Mutating a nanobody against a Legionella STAS-like domain

Target, a STAS-like domain-containing protein from Legionella (possibly just one domain of it): MTSFKINLKDMIASEPSRASAVNIRKEILNLLKVYDTVQLDLKNVNFTPSVADEIIGVLATELGAVIFKQKIHLINVSESQKALMSHVVARRLINSEKSFHKL

Starting design, a 124-residue nanobody: DVQLVESGGGLVQPGGSLRLSCAYSGSDFVLYTVDWYRQAPGKERELVAGIKIDFFGDADSTNYADSVKGRFTISRDSAKNTVYLQMNSLKPEDTAVYYCNARAFSGTRLYDYWGQGTQVTVSS

Co-folded model of the target and the binder:
């Protein structure tokens, strides 16, 4: 099982933007063509909600919840980052096509 | 798909306690919430207690209906794939069928799953 580690602080400019976030997400998807998993190291990264959504939220919708959890490993996550990441993932997946199912 | 099996219901005297269990199983899902609902005869099904599970599998956001706060406690044992409802200081008004509900992602969709229910009767 192969993995590639990304230090997100190295890829995010001092003023993170949605455009740079889109490029990071595309790089993650390209790495998943070669590696089984990608580790995203969040140490010392200052996320805006829009950057978090563009990298993590959109990535979750492109992969789906199960594949996203299997293949994207977030490491060195602070409590505030954990809350933000969980929020953007849930918001994206809940706001996609959903329905109530009866047993 | 997710399967839910409730257990632990029964007959208890007022002031007594019961612990309900909801065992969840299945494949290809990511849990989002596990909630307990109840329905008494002639009443609508109502939320009793719920627990949210974050993307990391660790979330402990909980909520309770006002009528059960301080008496009921929801908890989870992720190693056993089970959510518990500890019900203390039971009242006749707590008599109902208790249902476990799970909301879980599969792909990009959020699905609702329900158990069969377990009867709780608090004798008056």
């Amino acid at each position: 099982m192969t993995s590639f580690k990304i230090n997100l602080k190295d890829m995010i400019a001092s003023e993170p933007s949605r455009a740079s976030a889109v490029n990071i997400r595309k790089e993650i998807l390209n790495l998943l063509k070669v590696y089984d998993t990608v580790q995203l190291d969040l140490k010392n990264v200052n996320f805006t909600p829009s950057v978090a959504d563009e990298i993590i939220g959109v990535l979750a919708t492109e992969l789906g919840a199960v594949i996203f959890k299997q293949k994207i490993h977030l490491i060195n996550v602070s409590e505030s980052q954990k809350a933000l990441m969980s929020h953007v993932v849930a918001r994206r997946l809940i706001n996609s096509e959903k329905s109530f199912h009866k047993l | 798909d997710v399967q839910l099996v409730e257990s632990g219901g029964g007959l208890v005297q007022p002031g007594g306690s019961l612990r309900l269990s909801c065992a969840y199983s299945g494949s290809d899902f990511v849990l989002y919430t596990v909630d307990w609902y109840r329905q008494a005869p002639g009443k609508e099904r109502e939320l009793v207690a719920g627990i949210k599970i974050d993307f990391f599998g660790d979330a402990d956001s909980t909520n309770y209906a006002d009528s059960v706060k301080g008496r009921f406690t929801i908890s989870r044992d992720s190693a056993k794939n089970t959510v518990y409802l500890q019900m203390n200081s039971l009242k006749p008004e707590d008599t109902a069928v208790y249902y476990c509900n799970a909301r879980a992602f599969s792909g990009t969709r959020l699905y609702d799953y329900w158990g069969q229910g377990t009867q709780v009767t608090v004798s008056s």

The site was a largely helical face of the target. In the starting model, the nanobody's CDR2 loop laid Phe55 and Phe56 against a mostly hydrophobic patch that included target Phe68, Leu74, Met85 and Val89, while its Asp54 and Asp58 formed salt bridges with target Lys82. CDR1 and CDR3 covered the surface around target Ala65, Leu93 and Ile94. Residues are numbered sequentially along each chain, not by an antibody scheme.

All structures and outcomes here were computed, and none was tested in the laboratory. At each step a script mutated the current lead, meaning the best design so far, and the variant was compared with that lead.

Step 1. F56E/Y111N changed a CDR2 phenylalanine that rested against target Leu74, Val77, Lys82 and Met85, and a CDR3 tyrosine with no consistent contact. The variant was a far poorer predicted binder and was discarded. It could not be placed on the target with confidence. Putting a carboxylate among mostly nonpolar side chains was the likelier cause, since a charge gives up its water at a high cost, though Y111N may have contributed.

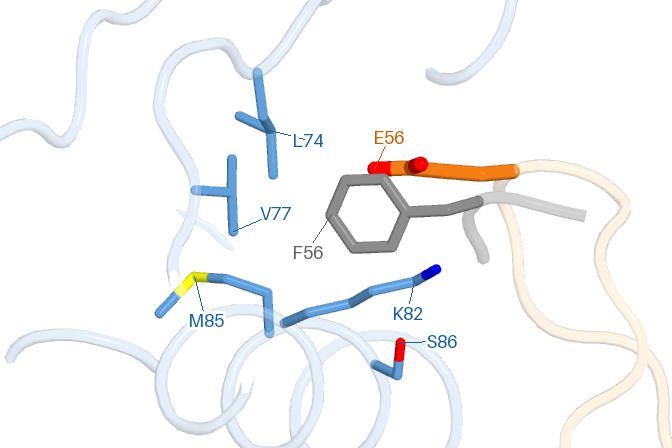
F56E beside target Leu74, Val77, Lys82 and Met85, with the old side chain in gray, the new one in orange and target residues in blue. Only one of the repeated predictions is pictured each time, with dashes for its possible hydrogen bonds; the text goes by what most predictions agree on, which may be fewer bonds.

Step 2. Y32L/K52F replaced the CDR1 tyrosine that leaned on target Ile94, along with a CDR2 lysine that had no lasting hold on the target. The calculation strongly disfavored the pair, and the starting design remained the lead. No reliable binding geometry emerged. Leucine may have fitted Ile94 less well than a flat ring, or the new phenylalanine may have disturbed CDR2, but the two effects could not be separated.

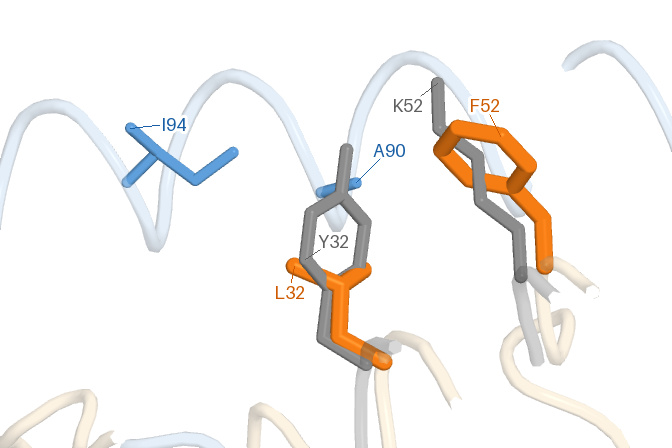
Y32L and K52F, shown with target Ala90 and Ile94.

Step 3. D28Y/T108F put aromatic rings in place of CDR1 Asp28, which only grazed target Val66, and CDR3 Thr108, which sat against target Thr61 and Leu93. Together they were predicted to be neutral, and neither was kept. Tyr28 made fuller contact with Val66, while Phe108 kept Thr61 and exchanged Leu93 for Leu63 and Gly64. Covering more surface at these positions apparently brought no net gain.

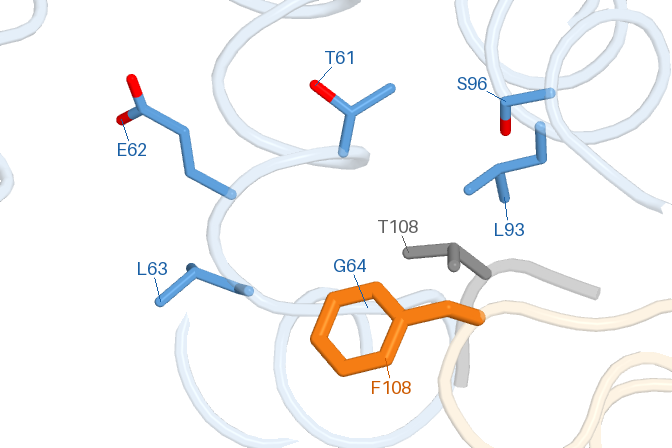
T108F among target Thr61, Leu63, Gly64 and Leu93.

Step 4. F56I, a single mutation, swapped the ring lying against target Leu74, Val77, Lys82 and Met85 for a branched aliphatic side chain. It was predicted to be highly deleterious and was dropped. The model no longer settled on a dependable complex. Because isoleucine is also strongly hydrophobic, the result suggested that this pocket needed the reach and shape of phenylalanine as well as its nonpolar character.

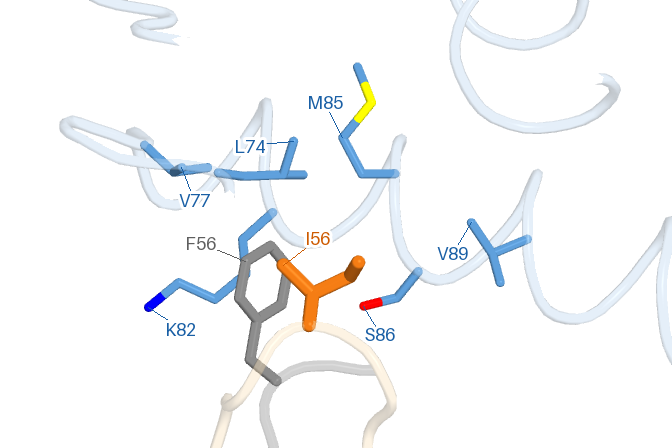
F56I near target Leu74, Val77, Lys82, Met85 and Val89.

Step 5. F105I made the same substitution in CDR3, where Phe105 touched target Ala65, Leu93 and Ile94. The calculation neither favored nor disfavored it, so the lead stood. Ile105 reached the same target residues. This patch seemed less particular about shape than the pocket around binder position 56, showing how differently one substitution can behave in two places.

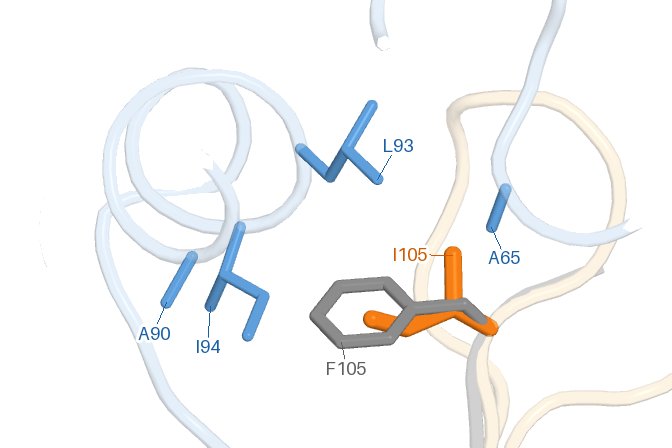
F105I facing target Ala65, Ala90, Leu93 and Ile94.

Step 6. Y32H/D54L altered the binder tyrosine next to target Ile94 and the aspartate that was salt-bridged to target Lys82. The result was a better predicted binder, and it became the current lead. His32 stayed against Ile94, and Leu54 lay on target Ser86. Binder Phe56 also shifted, leaving Val77 and Lys82 for target Ile56 and Phe68 and forming a hydrogen bond from its backbone to Ser86. The salt bridge from binder Asp58 to Lys82 disappeared. Exposed ion pairs are often worth little because water competes for them, so trading them for a better-seated Phe56 was a plausible source of the gain. Neither mutation could be credited alone.

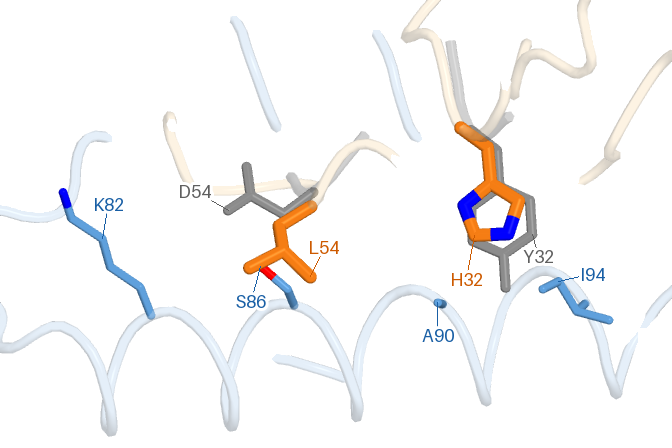
Y32H and D54L with target Lys82, Ser86, Ala90 and Ile94.

Step 7. F55Y added a hydroxyl to a CDR2 ring that contacted target Ala65, Phe68, Lys69, Ser86 and Val89, in a residue whose backbone hydrogen-bonded to Lys69 and Ser86. This small addition was heavily disfavored by the calculation and was not retained. Tyr55 touched the same residues and gained hydrogen bonds to the backbone of Ala65 and Lys69. However, its own backbone bond to Ser86 was lost, as was the contact between binder Thr108 and target Leu93. Making room for the hydroxyl probably displaced the loop, at a cost the new bonds did not repay.

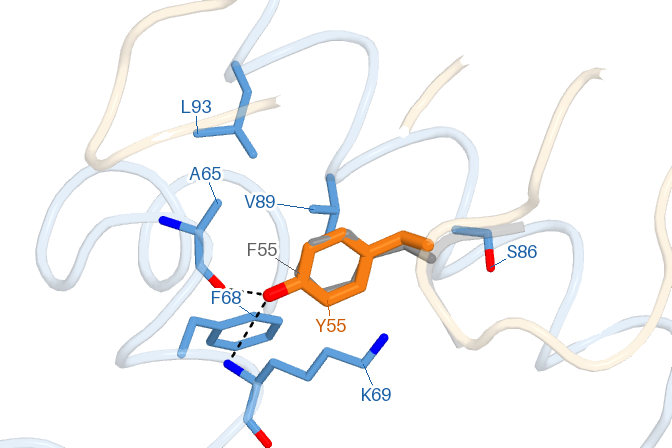
F55Y surrounded by target Ala65, Phe68, Lys69, Ser86 and Val89.

Step 8. F56N targeted the binder phenylalanine that now nestled among target Ile56, Phe68, Leu74, Met85 and Val89, with its backbone bonded to Ser86. A much poorer predicted binder resulted, and Phe56 stayed. The variant had no trustworthy docked arrangement. A short polar amide would be expected to leave this greasy pocket underfilled and to find few hydrogen-bond partners inside it.

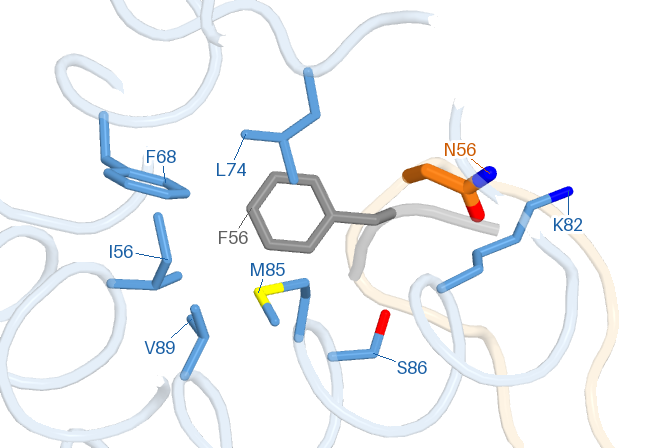
F56N in the pocket lined by target Ile56, Phe68, Leu74, Met85 and Val89.

Step 9. H32S shortened the CDR1 side chain that rested on target Ile94. The mutation was predicted to be deleterious, so the lead kept its histidine. Ser32 made no persistent contact with the target. Tyrosine and histidine had both presented a ring to Ile94, and serine was probably too short to reach it.

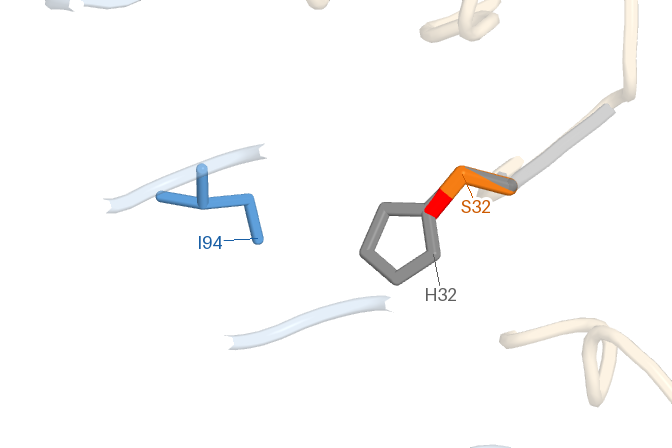
H32S opposite target Ile94.

Step 10. L54D/G57P returned binder Leu54, which lay on target Ser86, to aspartate, and put proline at Gly57, which only brushed target Lys82 and Ser86. The calculation disfavored the combination by a wide margin, and it was set aside. Asp54 hydrogen-bonded to Ser86, Pro57 had no stable contact, and binder Phe56 and Asp58 regained their interactions with Lys82. Meanwhile, binder Phe55 lost Ala65 and its backbone bonds to Lys69 and Ser86. Proline cannot adopt many of the backbone angles open to glycine and may have distorted CDR2, although losing the leucine could also have mattered.

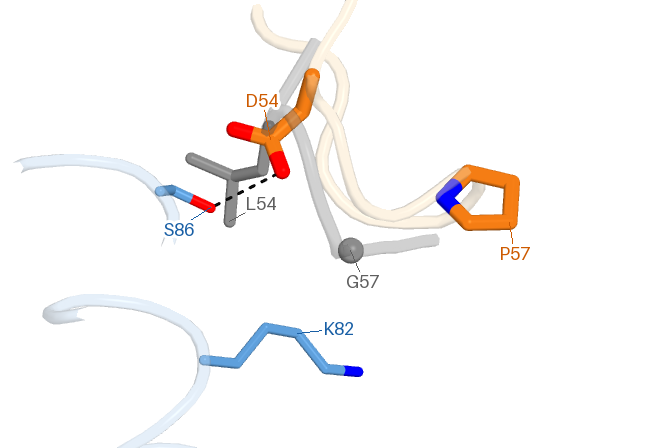
L54D and G57P alongside target Lys82 and Ser86.

Step 11. L110I exchanged one isomer for another in CDR3, where Leu110 made only glancing contact with target Ile94, Lys98, Ser99 and Phe100. This was predicted to be beneficial, and the variant took over as the current lead. Ile110 sat firmly against Ile94, while binder Thr108 lost touch with target Leu93. Isoleucine branches closer to the backbone, which may have steadied the loop and brought nonpolar surface nearer to Ile94.

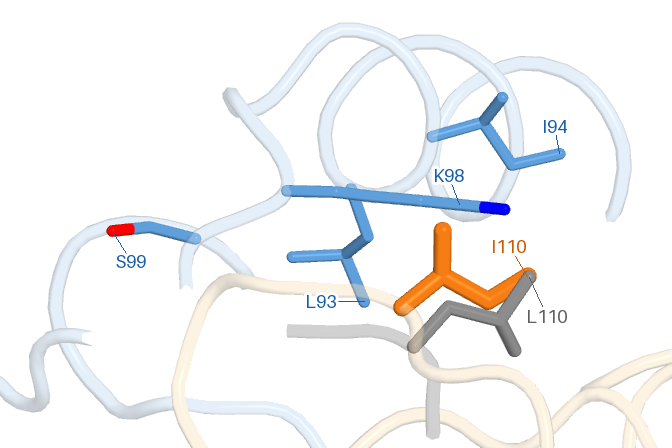
L110I with target Leu93, Ile94, Lys98 and Ser99.

Step 12. F105V/T108W shrank one CDR3 residue and enlarged another. Phe105 had covered target Ala65, Ala90, Leu93 and Ile94, and Thr108 had touched target Thr61 while hydrogen-bonding through its backbone to Ser96. The pair was predicted to be severely deleterious and was rejected. The position of the nanobody on the target became uncertain. Ile105 and Phe108 had been tolerated in earlier variants, so valine may have been too small, tryptophan too large, or both.

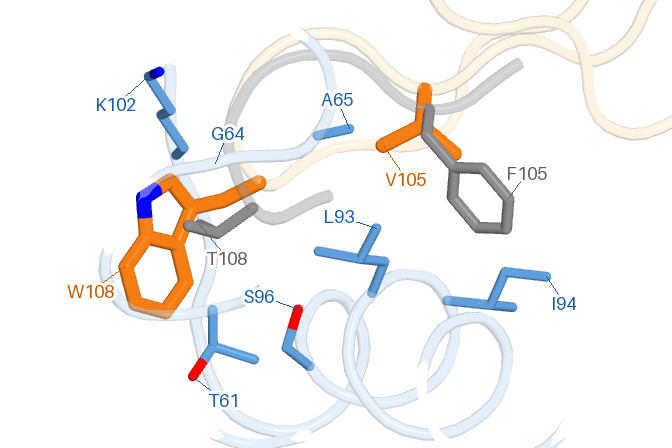
F105V and T108W near target Thr61, Ala65, Leu93, Ile94 and Ser96.

Step 13. D112N removed the charge from a CDR3 aspartate that had no regular target partner. The variant was neither a better nor a poorer predicted binder, and Asp112 was retained. Asn112 formed backbone-to-backbone hydrogen bonds with target Phe100 and Lys102 and touched His101. Binder Arg109 and Tyr111 also reached Phe100, and Tyr111 met Lys102. These target residues belong to the C-terminal tail, which may be flexible enough that holding it costs about as much as the contacts return.

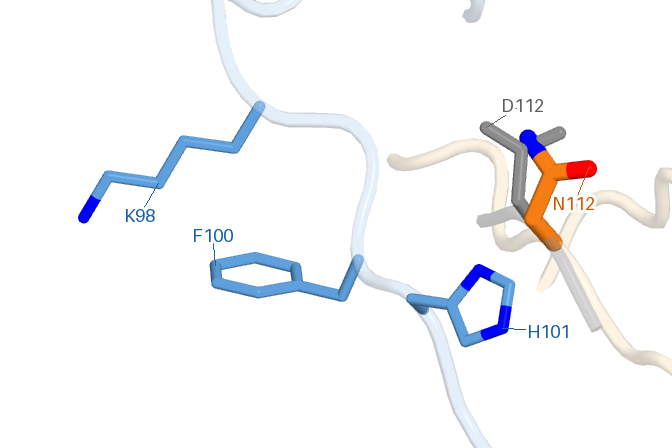
D112N next to target Lys98, Phe100 and His101.

Step 14. D58G deleted the side chain of a CDR2 aspartate that by then only skimmed target Lys82. The calculation favored the mutation, making this variant the current lead. Gly58 had just a faint contact with target Glu79, so the contacts did not explain the gain. Glycine may have relaxed the loop, or it may have helped to remove a negative charge near Glu79.

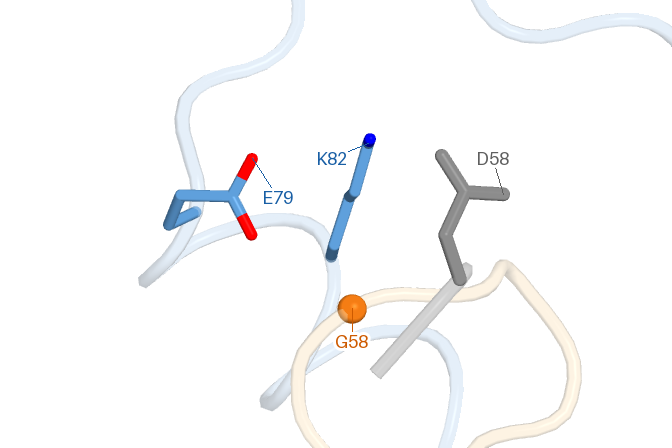
D58G close to target Glu79 and Lys82.

Step 15. F56W enlarged the binder ring enclosed by target Ile56, Phe68, Leu74, Met85, Ser86 and Val89. It gave a poorer predicted binder and was not carried forward. Trp56 stayed in the pocket, kept the backbone bond to Ser86 and reached target Ile72, but it lost target Ile56 and Val89. The larger indole apparently could not sit where phenylalanine had, again suggesting that the pocket selected for size and shape.

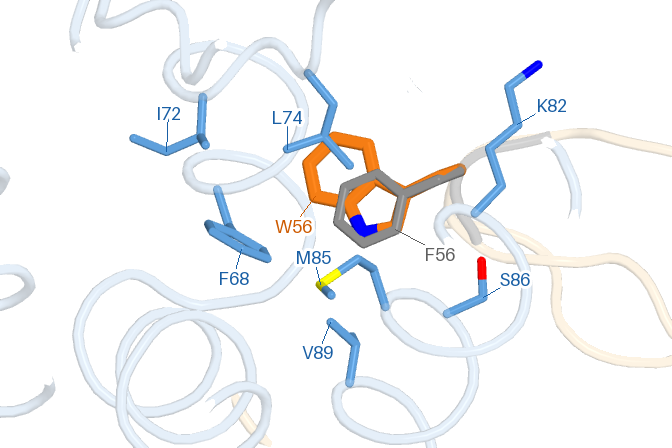
F56W among target Phe68, Ile72, Leu74, Met85, Ser86 and Val89.

Step 16. D28N neutralized the CDR1 aspartate at the fringe of target Val66. Its predicted effect was neutral, leaving the lead unchanged. Asn28 touched Val66 just as lightly. Together with the tyrosine variant of step 3, this suggested that the position contributed little to the interface.

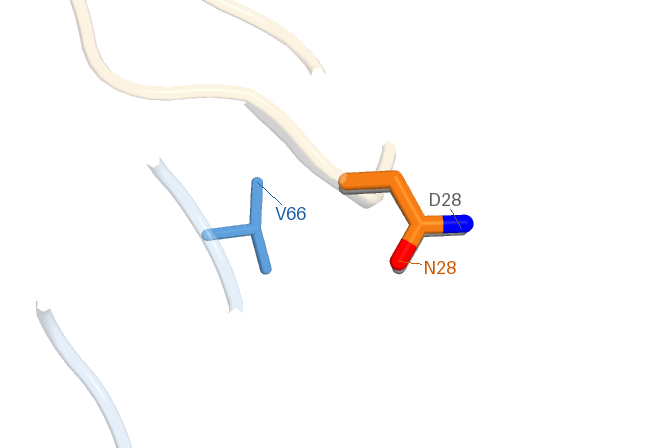
D28N beside target Val66.

Step 17. L54F/I110L introduced a ring at binder Leu54, which contacted target Ala83 and Ser86, and restored leucine at Ile110, which lay against target Ile94. The pair was disfavored by the calculation, and neither mutation was adopted. Phe54 kept Ser86 but lost Ala83, and Leu110 still touched Ile94. Undoing the gain of step 11 might have been enough to account for the decline, so the effect of Phe54 itself remained unclear.

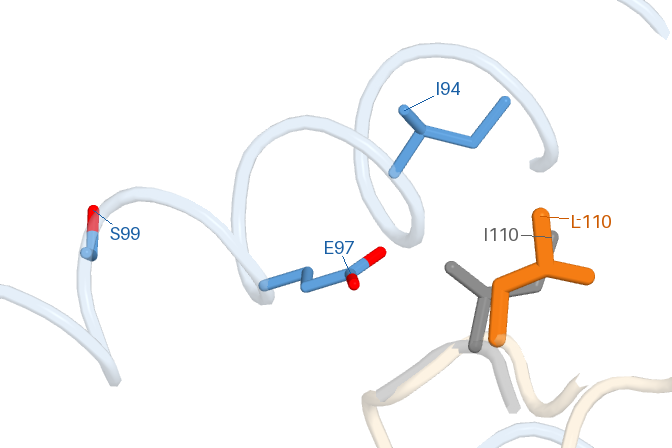
I110L with target Ile94, Glu97 and Ser99.

The best design overall was the lead from step 14, carrying Y32H/D54L/D58G/L110I. It was a far better predicted binder than the starting design, and its interface was modelled with confidence.

Final design: DVQLVESGGGLVQPGGSLRLSCAYSGSDFVLHTVDWYRQAPGKERELVAGIKILFFGGADSTNYADSVKGRFTISRDSAKNTVYLQMNSLKPEDTAVYYCNARAFSGTRIYDYWGQGTQVTVSS

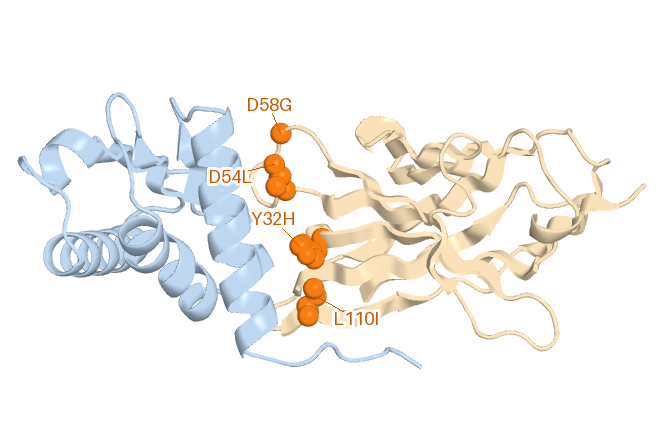
The whole final complex, with the target in pale blue, the binder in pale orange and the side chains that differ from the start as orange spheres.

Above all, the predictions favored phenylalanine at binder positions 55 and 56, filling the hydrophobic surface formed by target Ile56, Phe68, Leu74, Met85 and Val89, with backbone hydrogen bonds to Lys69 and Ser86. Around that pair, they favored a CDR2 with Leu54 against target Ala83 and Ser86 and glycine at 58, alongside the original Gly57. The salt bridges to target Lys82 appeared dispensable.

Around target Ile94, the predictions favored a ring at binder position 32, isoleucine over leucine at 110, and a sizeable hydrophobic residue at 105, where phenylalanine and isoleucine fared alike. Binder Val30 against target Ala65, Val66 and Lys69, the backbone bond from Gly107 to Ala65, and the salt bridge from Arg109 to Glu97 were present in both the starting and final models but were never mutated. Binder residues 111 to 114 also met the target's tail in the final model, although gaining contacts there had brought no predicted benefit in step 13.

The changes to avoid, by these predictions, were a polar, branched or oversized side chain at binder position 56, a hydroxyl on the ring at 55, and a side chain as short as serine at 32. Glu56, Phe52, Pro57, Val105 and Trp108 were also suspect, though each was tried only alongside another mutation.